# Engineering an antibody Fv against a Paenibacillus DUF2573 protein

The target was a DUF2573 domain-containing protein from Paenibacillus.

Target sequence: MTDNLSASFDALLEKYADLLTGHTDTATVEKVKMWALYNHMHKTMPNLTRHWNNANPEGKAAVRALFEEIKQMNEAHRANEGDEQ

Its site, rich in acidic side chains, comprised helical surfaces, a short loop and the C-terminal tail.

Starting Fv: VH: QVQLQESGPGLVKPSETLSLTCTVSGGSVNVRISSWIRQPPGKGLEWIGYIYPRIRTYYNPSLKSRVTISVDTAKNQFSLNLNSVTAADTAVYYCAREGNNRGSDGLSSRYMGVWGQGTPVTVSS VL: DIVMTQSPLSLPVTPGEPASMSCRSSQSVQLSDGRNFLDWYLQKPGQSPQLLIYLASNRASGVSDRFSGSGSGTNFTLKISRVEAEDVGVYYCMQNLEPPYTFGPGTKVDIK

Computed backbone of the complex, before any changes:
């Protein structure tokens, strides 16, 4: 992967996290990456994620918490429209 | 217009818990990030932490083991608890609220657009 | 933690003249999309802080166009084109790229 692609993709991910959640701090961007990748892996290789969940109940709980956090941030961000008076 | 007002005792004994409340009017406490900031006498500003209601809190590592920020939706308030205070915690305490975090280009910012008047707290025996 | 420094710490000014102050951060406060997460706040004597500039260069609503912010990365400047008596106070920069959010020590602007 070239440095140009990596840098431009990092900028894309930060913009994606911003539009999705309203936040661009490093921890939030990493959570959005994990959330998106896990969702893709589960859709395309559900046996992999199910096996991992069964072997790692704390990891399963952490992923559930991550999905809830991203959902809550997205809902709050979408509700945050227009000027606050 | 959204307005913020701090309330709480102005005098706290060492080793006790400092408890302050910020009342939000003209807007819901639940829809914005709310912060606490303090200023020791004659000194600069120190960010204490914020609450994103029902989502997360972040605390300044310098205070993290002693600080809790919480929200009371029914009263439209958010609060600061700071445990085990010492004279070093003497300061004016401000509550603040993020403004609209969507810019004209659709991208966010983190500015604190509304501040309370501040409430002085002295830690003294 | 990102450490913020400001210079000068004390800035005597003459009404009608320009003023300039700087803010530096220990690491970049610029996001990869170019936004600089750097605000300026003014605390007038006896008052709470008020927002002047956000994202390095955007004036907050109601702030005079005599104030302008500039800079990127680790080095930022606030300028007042023509100082007025009401500009007296302490000017703080603050980074909000990464928690914990951190303020500079302030530049105290006084007449004369």
């Amino acid at each position: 992967m070239t440095d140009n692609l990596s840098a431009s993709f990092d900028a894309l991910l930060e913009k994606y996290a911003d539009l999705l959640t309203g936040h661009t701090d490093t921890a939030t961007v990493e959570k959005v990456k994990m959330w998106a990748l896990y969702n893709h892996m589960h859709k395309t290789m559900p046996n992999l994620t199910r096996h991992w969940n069964n072997a790692n109940p704390e990891g399963k709980a952490a992923v559930r918490a991550l999905f809830e956090e991203i959902k809550q941030m997205n809902e709050a961000h979408r509700a945050n429209e227009g000027d606050e008076q | 217009q959204v307005q913020l007002q701090e309330s709480g005792p102005g005098l706290v004994k060492p080793s006790e818990t400092l408890s302050l409340t910020c009342t939000v009017s003209g807007g819901s406490v639940n829809v914005r990030i709310s912060s606490w900031i303090r200023q020791p006498p004659g000194k600069g500003l120190e960010w204490i932490g914020y609450i994103y209601p029902r989502i997360r809190t972040y605390y300044n590592p310098s205070l993290k083991s002693r600080v809790t920020i919480s929200v009371d939706t029914a009263k439209n308030q958010f609060s600061l608890n700071l445990n085990s205070v010492t004279a070093a915690d003497t300061a004016v305490y401000y509550c603040a609220r993020e403004g609209n975090n969507r810019g004209s280009d659709g991208l966010s910012s983190r500015y604190m657009g509304v501040w309370g008047q501040g409430t002085p707290v002295t830690v003294s025996s | 933690d990102i450490v913020m420094t400001q210079s000068p710490l004390s800035l005597p000014v003459t009404p009608g003249e320009p003023a300039s102050m700087s803010c530096r951060s220990s690491q970049s406060v610029q996001l990869s999309d170019g936004r600089n997460f750097l605000d300026w706040y003014l605390q007038k004597p006896g008052q709470s802080p008020q927002l002047l500039i956000y994202l390095a260069s955007n004036r907050a609503s109601g702030v005079s166009d005599r104030f302008s912010g500039s800079g990127s990365g680790t080095n930022f400047t606030l300028k007042i084109s023509r100082v007025e008596a009401e500009d007296v106070g302490v000017y703080y920069c603050m980074q909000n790229l990464e928690p914990p959010y951190t303020f500079g020590p302030g530049t105290k602007v006084d007449i004369k």

Residues are numbered sequentially along each chain, not by an antibody scheme. All structures and binding outcomes here were computed, and none came from an assay. Each mutant was built from and compared with the best design so far, called the reference.

## Mutant 1

Heavy-chain R32A and S108F with light-chain R35K were predicted to be severely damaging. In the reference, heavy-chain Arg32 and light-chain Arg35 formed salt bridges with target Glu84 and Asp18, respectively, while heavy-chain Ser108 hydrogen-bonded to target Asp18 and Gly22. The mutant gave no reliable pose, perhaps because alanine and phenylalanine side chains cannot supply such polar contacts.

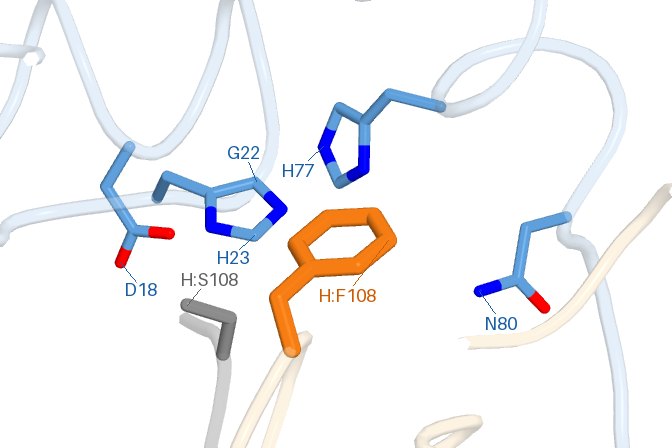
Heavy-chain S108F overlaid on the reference pose, with the old side chain gray, the new one orange, and target residues including Asp18 and Gly22 blue. In every panel, a dashed line is a polar contact in that particular model; the text goes by what most predictions agree on, which may be fewer bonds.

## Mutant 2

Pairing heavy-chain Y52L with light-chain L31Y was expected to reduce affinity sharply. Heavy-chain Tyr52 had rested against target His23, Met73 and Ala76, and light-chain Leu31 against target Glu14 and Thr24. No dependable complex emerged. Removing one ring or adding the other may have spoiled the fit.

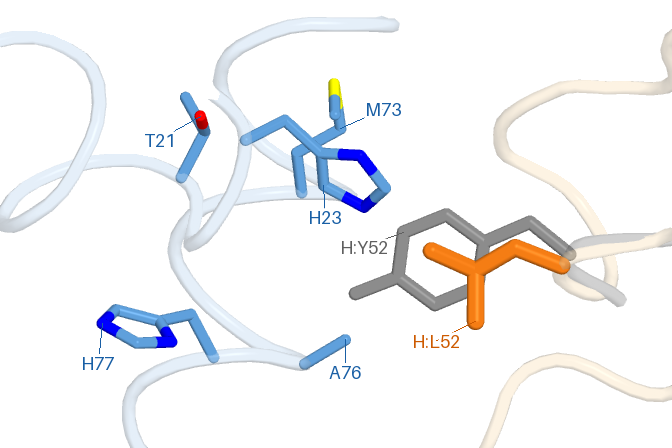
Heavy-chain Y52L on the reference pose, near target His23, Met73 and Ala76.

## Mutant 3

Heavy-chain R32S, R56S and G106N were predicted to be damaging. The arginines had paired with target Glu84 and Glu69, whereas the glycine only grazed target Leu19. The new arrangement was uncertain, but losing two positive charges plausibly suited this acidic surface poorly.

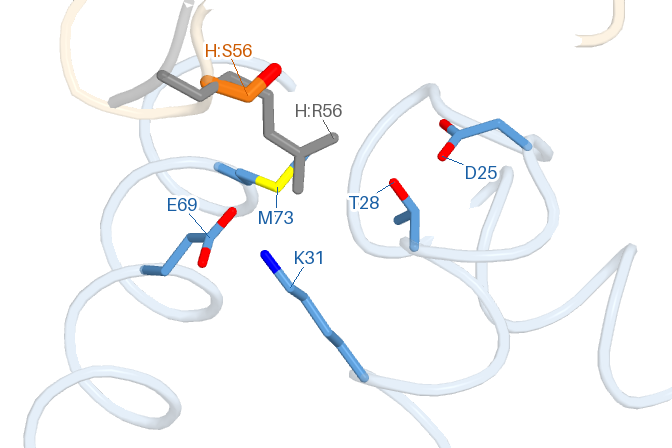
Heavy-chain R56S on the reference pose, near target Thr28, Glu69 and Met73.

## Mutant 4

Heavy-chain N101L with light-chain S32A was predicted to be tolerated, with no clear gain, so the reference stayed. Heavy-chain Leu101 gave up a hydrogen bond to target Asn80. Light-chain Ala32 lost the hydroxyl bond to target Glu14 but kept the backbone bond and its contact with target Ala11. Both lost bonds therefore appeared dispensable.

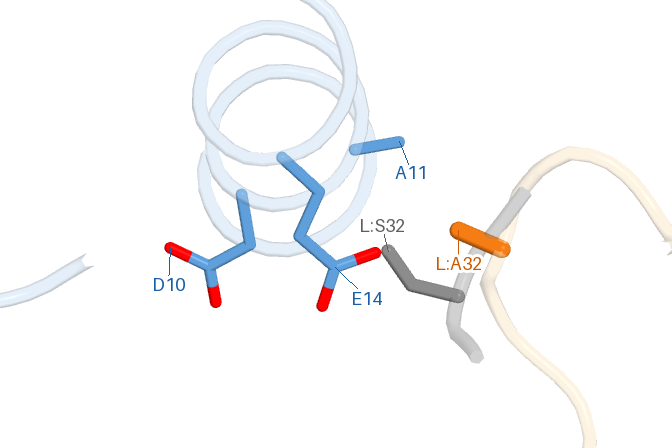
Light-chain S32A beside target Ala11 and Glu14.

## Mutant 5

A large drop in affinity was expected from heavy-chain Y50W and R102H with light-chain L97F. Heavy-chain Arg102 had formed a salt bridge with target Glu81, which a mostly neutral histidine would struggle to replace. The other changes enlarged residues that skimmed target His23 and Asp25. Without a trustworthy pose, the cause remained open.

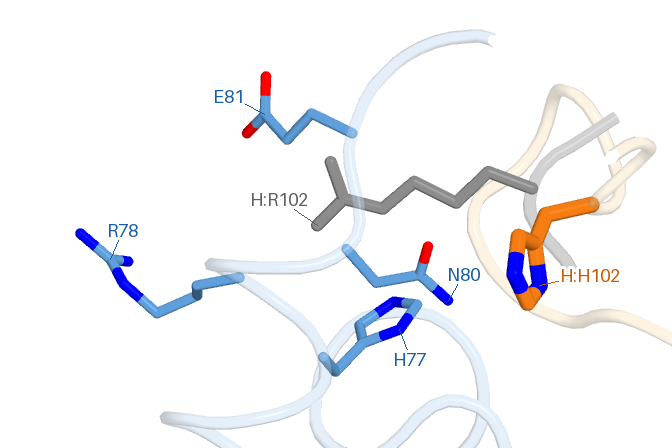
Heavy-chain R102H on the reference pose, near target His77 and Glu81.

## Mutant 6

Heavy-chain N100I and S108N with light-chain R35L were predicted to be highly damaging. Heavy-chain Asn100 had made only glancing contacts, but the other two residues both held target Asp18. Disturbing two partners of one carboxylate may explain why no convincing complex was found.

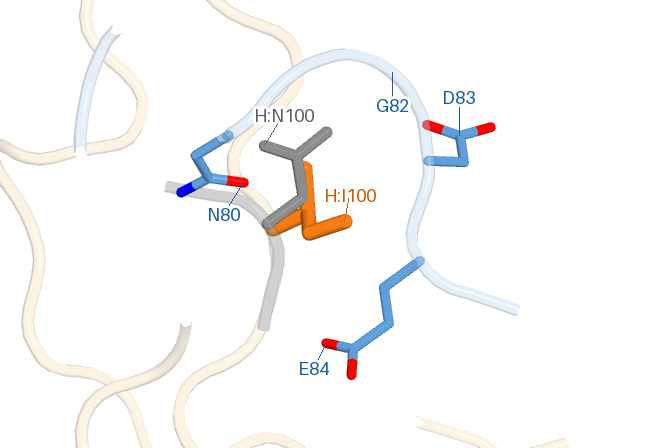
Heavy-chain N100I on the reference pose, near target Asn80, Asp83 and Glu84.

## Mutant 7

Heavy-chain V31N and N100L were predicted to be advantageous, and this mutant became the reference. Where valine had made no lasting contact, heavy-chain Asn31 lay against target Ala76 and hydrogen-bonded through its backbone to target Asn80. Heavy-chain Leu100 also packed against that asparagine. A closer fit along this helix probably outweighed a lost hydrogen bond between heavy-chain Ser108 and target Gly22, although neither change was tested alone.

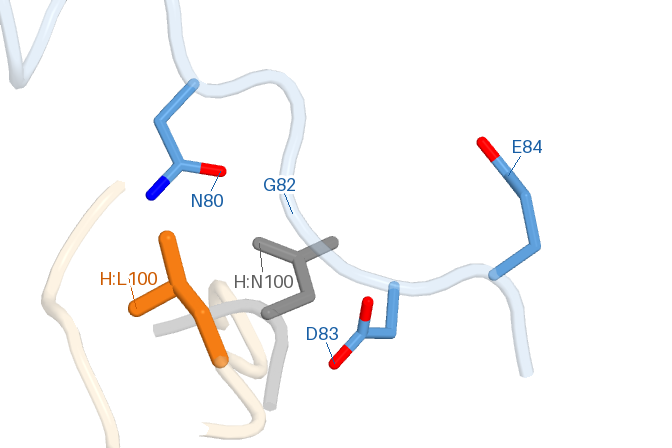
Heavy-chain N100L beside target Asn80, Asp83 and Glu84.

## Mutant 8

Heavy-chain N101R and M112L were expected to enhance affinity, and both were carried forward. Neither position had steadily contacted the target in the current reference. Heavy-chain Arg101 now formed a salt bridge with target Glu84, while heavy-chain Leu112 stayed out of contact. Charge pairing was the visible explanation, but an indirect contribution from the leucine remained possible.

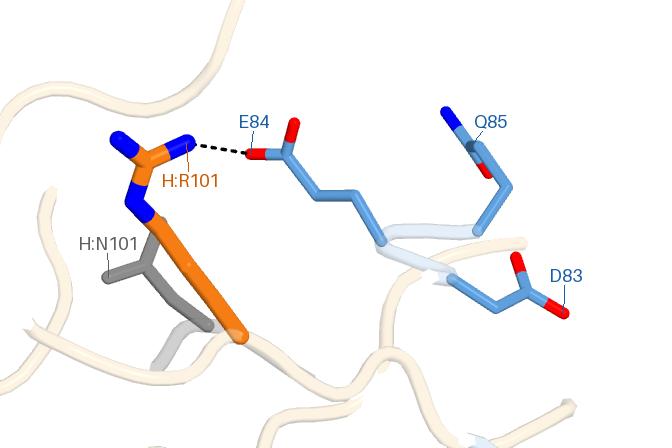
Heavy-chain N101R beside target Asp83, Glu84 and Gln85.

## Mutant 9

Combining heavy-chain I33T with light-chain S32Y was predicted to be severely damaging. Heavy-chain Ile33 had only brushed target His23, whereas light-chain Ser32 sat against target Ala11 and hydrogen-bonded to target Glu14. Tyrosine may have been too bulky so near the helix, though the mutant could not be placed reliably.

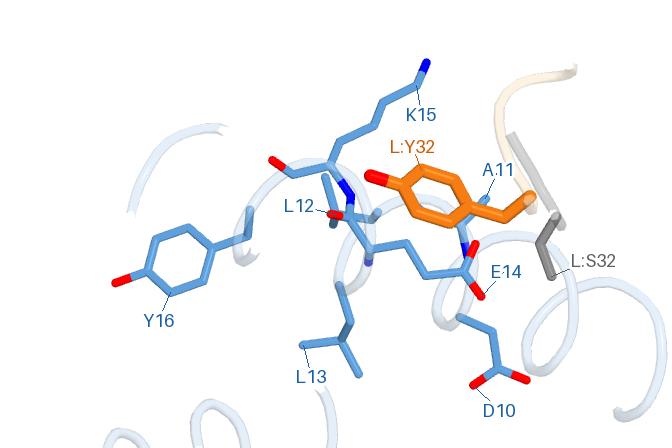
Light-chain S32Y on the reference pose, near target Ala11, Glu14 and Lys15.

## Mutant 10

Heavy-chain R102S and L107Y with light-chain S32Y were expected to reduce affinity greatly. Heavy-chain Arg102 had hydrogen-bonded to target His77, and heavy-chain Leu107 had covered target Lys15, Asp18 and Leu19. The pose was again unresolved. The recurring light-chain tyrosine was a suspect, but either heavy-chain change could have contributed.

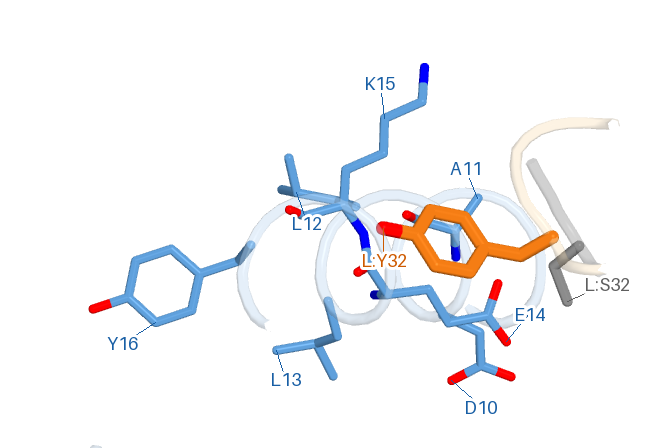
Light-chain S32Y on the reference pose, alongside target Asp10 through Tyr16.

## Mutant 11

For heavy-chain S108Q with light-chain E98Y, the predicted damage was large. Heavy-chain Ser108 had hydrogen-bonded to target Asp18, and light-chain Glu98 to both the backbone and side chain of target Thr26. Larger residues probably could not reproduce that geometry, although no credible structure was available to show it.

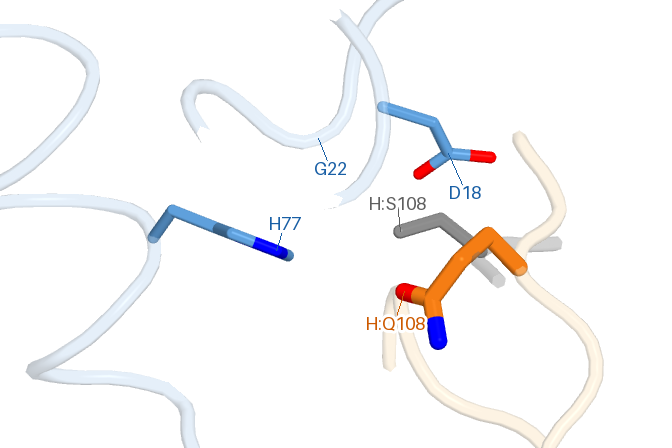
Heavy-chain S108Q on the reference pose, near target Asp18, Gly22 and His77.

## Mutant 12

Heavy-chain I33T with light-chain S32N and L97V was expected to reduce affinity steeply. Of the original residues, only light-chain Ser32 had made substantial contacts, and the new ones were uncertain. Even asparagine might have crowded target Ala11 and Glu14. However, heavy-chain I33T was shared with mutant 9 and could have harmed both.

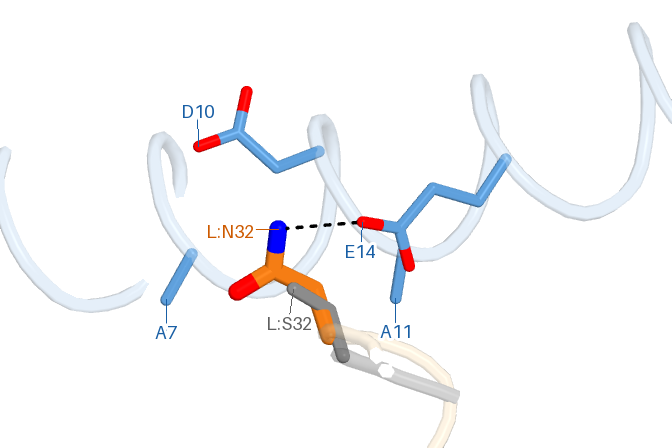
Light-chain S32N beside target Asp10, Ala11 and Glu14.

## Mutant 13

Heavy-chain L100I, L107G and S108T were predicted to be advantageous, giving a new reference. Heavy-chain Ile100 remained against target Asn80 and added a hydrogen bond between its backbone and that of target Gln85. Heavy-chain Thr108, which preserves serine's hydroxyl, kept both bonds to target Asp18.

Heavy-chain Gly107 surrendered most of the leucine's packing, but heavy-chain Asp105 gained a salt bridge with target Lys15. Glycine may have let the loop resettle, although the benefit could be assigned only to the three changes together.

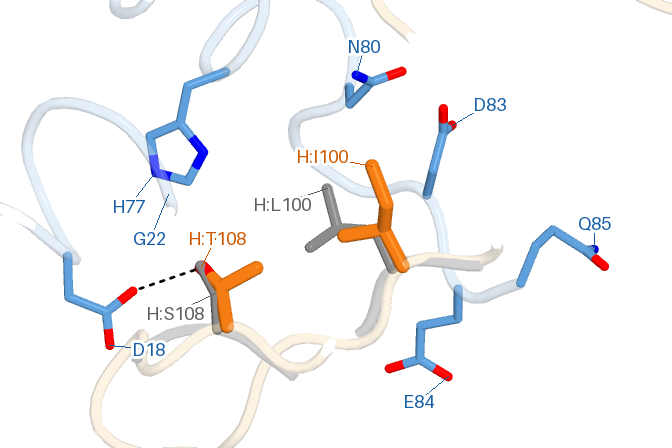
Heavy-chain S108T and L100I with target Asp18, Gly22, Asn80 and Gln85.

## Mutant 14

Heavy-chain N31T and R56I with light-chain R35S were predicted to be strongly damaging. Heavy-chain Arg56 had formed salt bridges with target Asp25 and Glu69 and a hydrogen bond to target Thr28; isoleucine merely grazed target Met73. Light-chain Ser35 lost the bridge to target Asp18. Heavy-chain Thr31 kept its backbone bond but no longer lay against target Ala76 and Ala79. Lost charge pairing seemed the likeliest cause.

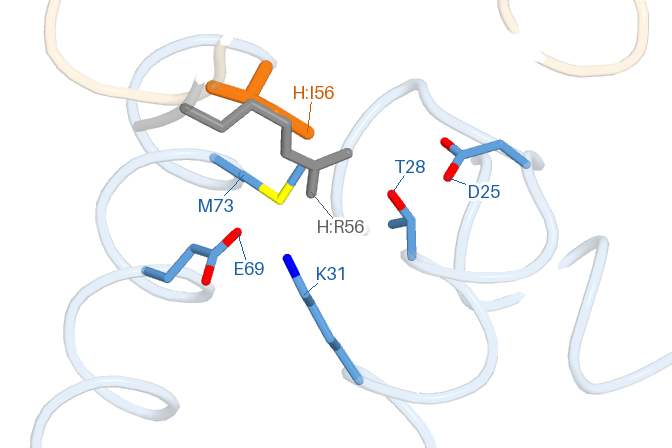
Heavy-chain R56I beside target Asp25, Thr28, Glu69 and Met73.

## Mutant 15

Much lower affinity was expected with heavy-chain R56I and R110S. Besides removing the same charged partner of target Asp25 and Glu69, this mutant replaced heavy-chain Arg110, which had hydrogen-bonded to target Gly22 and His23. No reliable pose resulted, consistent with the loss of two anchors on the target loop.

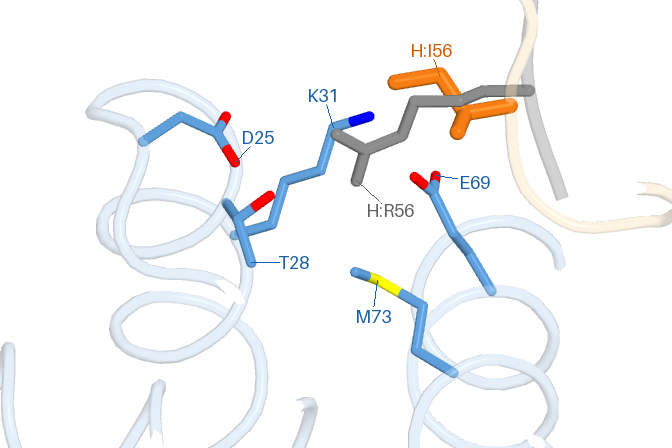
Heavy-chain R56I on the reference pose, near target Asp25, Thr28 and Glu69.

## The resulting design

Mutant 13 was the best overall, with predicted binding far better than the starting Fv's and an interface modelled with moderate confidence. It carried heavy-chain V31N, N100I, N101R, L107G, S108T and M112L, with the light chain unchanged.

Final sequence: VH: QVQLQESGPGLVKPSETLSLTCTVSGGSVNNRISSWIRQPPGKGLEWIGYIYPRIRTYYNPSLKSRVTISVDTAKNQFSLNLNSVTAADTAVYYCAREGIRRGSDGGTSRYLGVWGQGTPVTVSS VL: DIVMTQSPLSLPVTPGEPASMSCRSSQSVQLSDGRNFLDWYLQKPGQSPQLLIYLASNRASGVSDRFSGSGSGTNFTLKISRVEAEDVGVYYCMQNLEPPYTFGPGTKVDIK

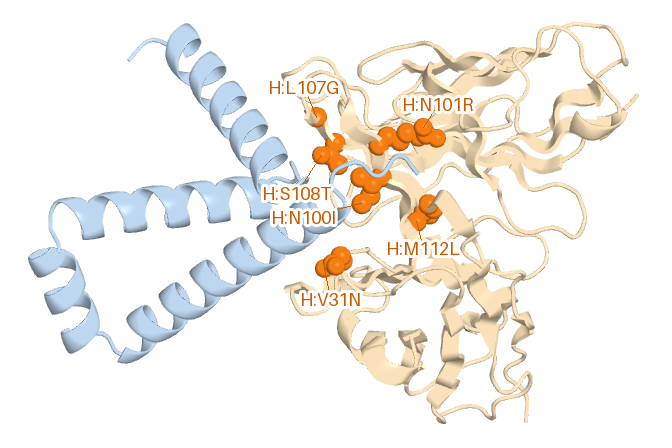
The final complex, with the target pale blue, the binder pale orange and side chains that differ from the start as orange spheres.

## What this target wants from a binder

The predictions favored arginines facing the target's acidic and polar groups: heavy-chain Arg56 at target Asp25 and Glu69, light-chain Arg35 at target Asp18, heavy-chain Arg32 and Arg102 near the target's C-terminus, and heavy-chain Arg110 at target Gly22 and His23. Heavy-chain Tyr52 supplied aromatic packing, and light-chain Glu98 hydrogen-bonded to target Thr26.

They also favored a small hydroxyl-bearing residue at heavy-chain 108, a small residue at light-chain 32, and, around target Asn80, asparagine at heavy-chain 31 with leucine or isoleucine at heavy-chain 100. They argued against removing the anchoring arginines or placing larger side chains, whether amides or rings, at heavy-chain 108 and light-chain 32. Because every mutant combined changes, these preferences for individual positions remain inferences.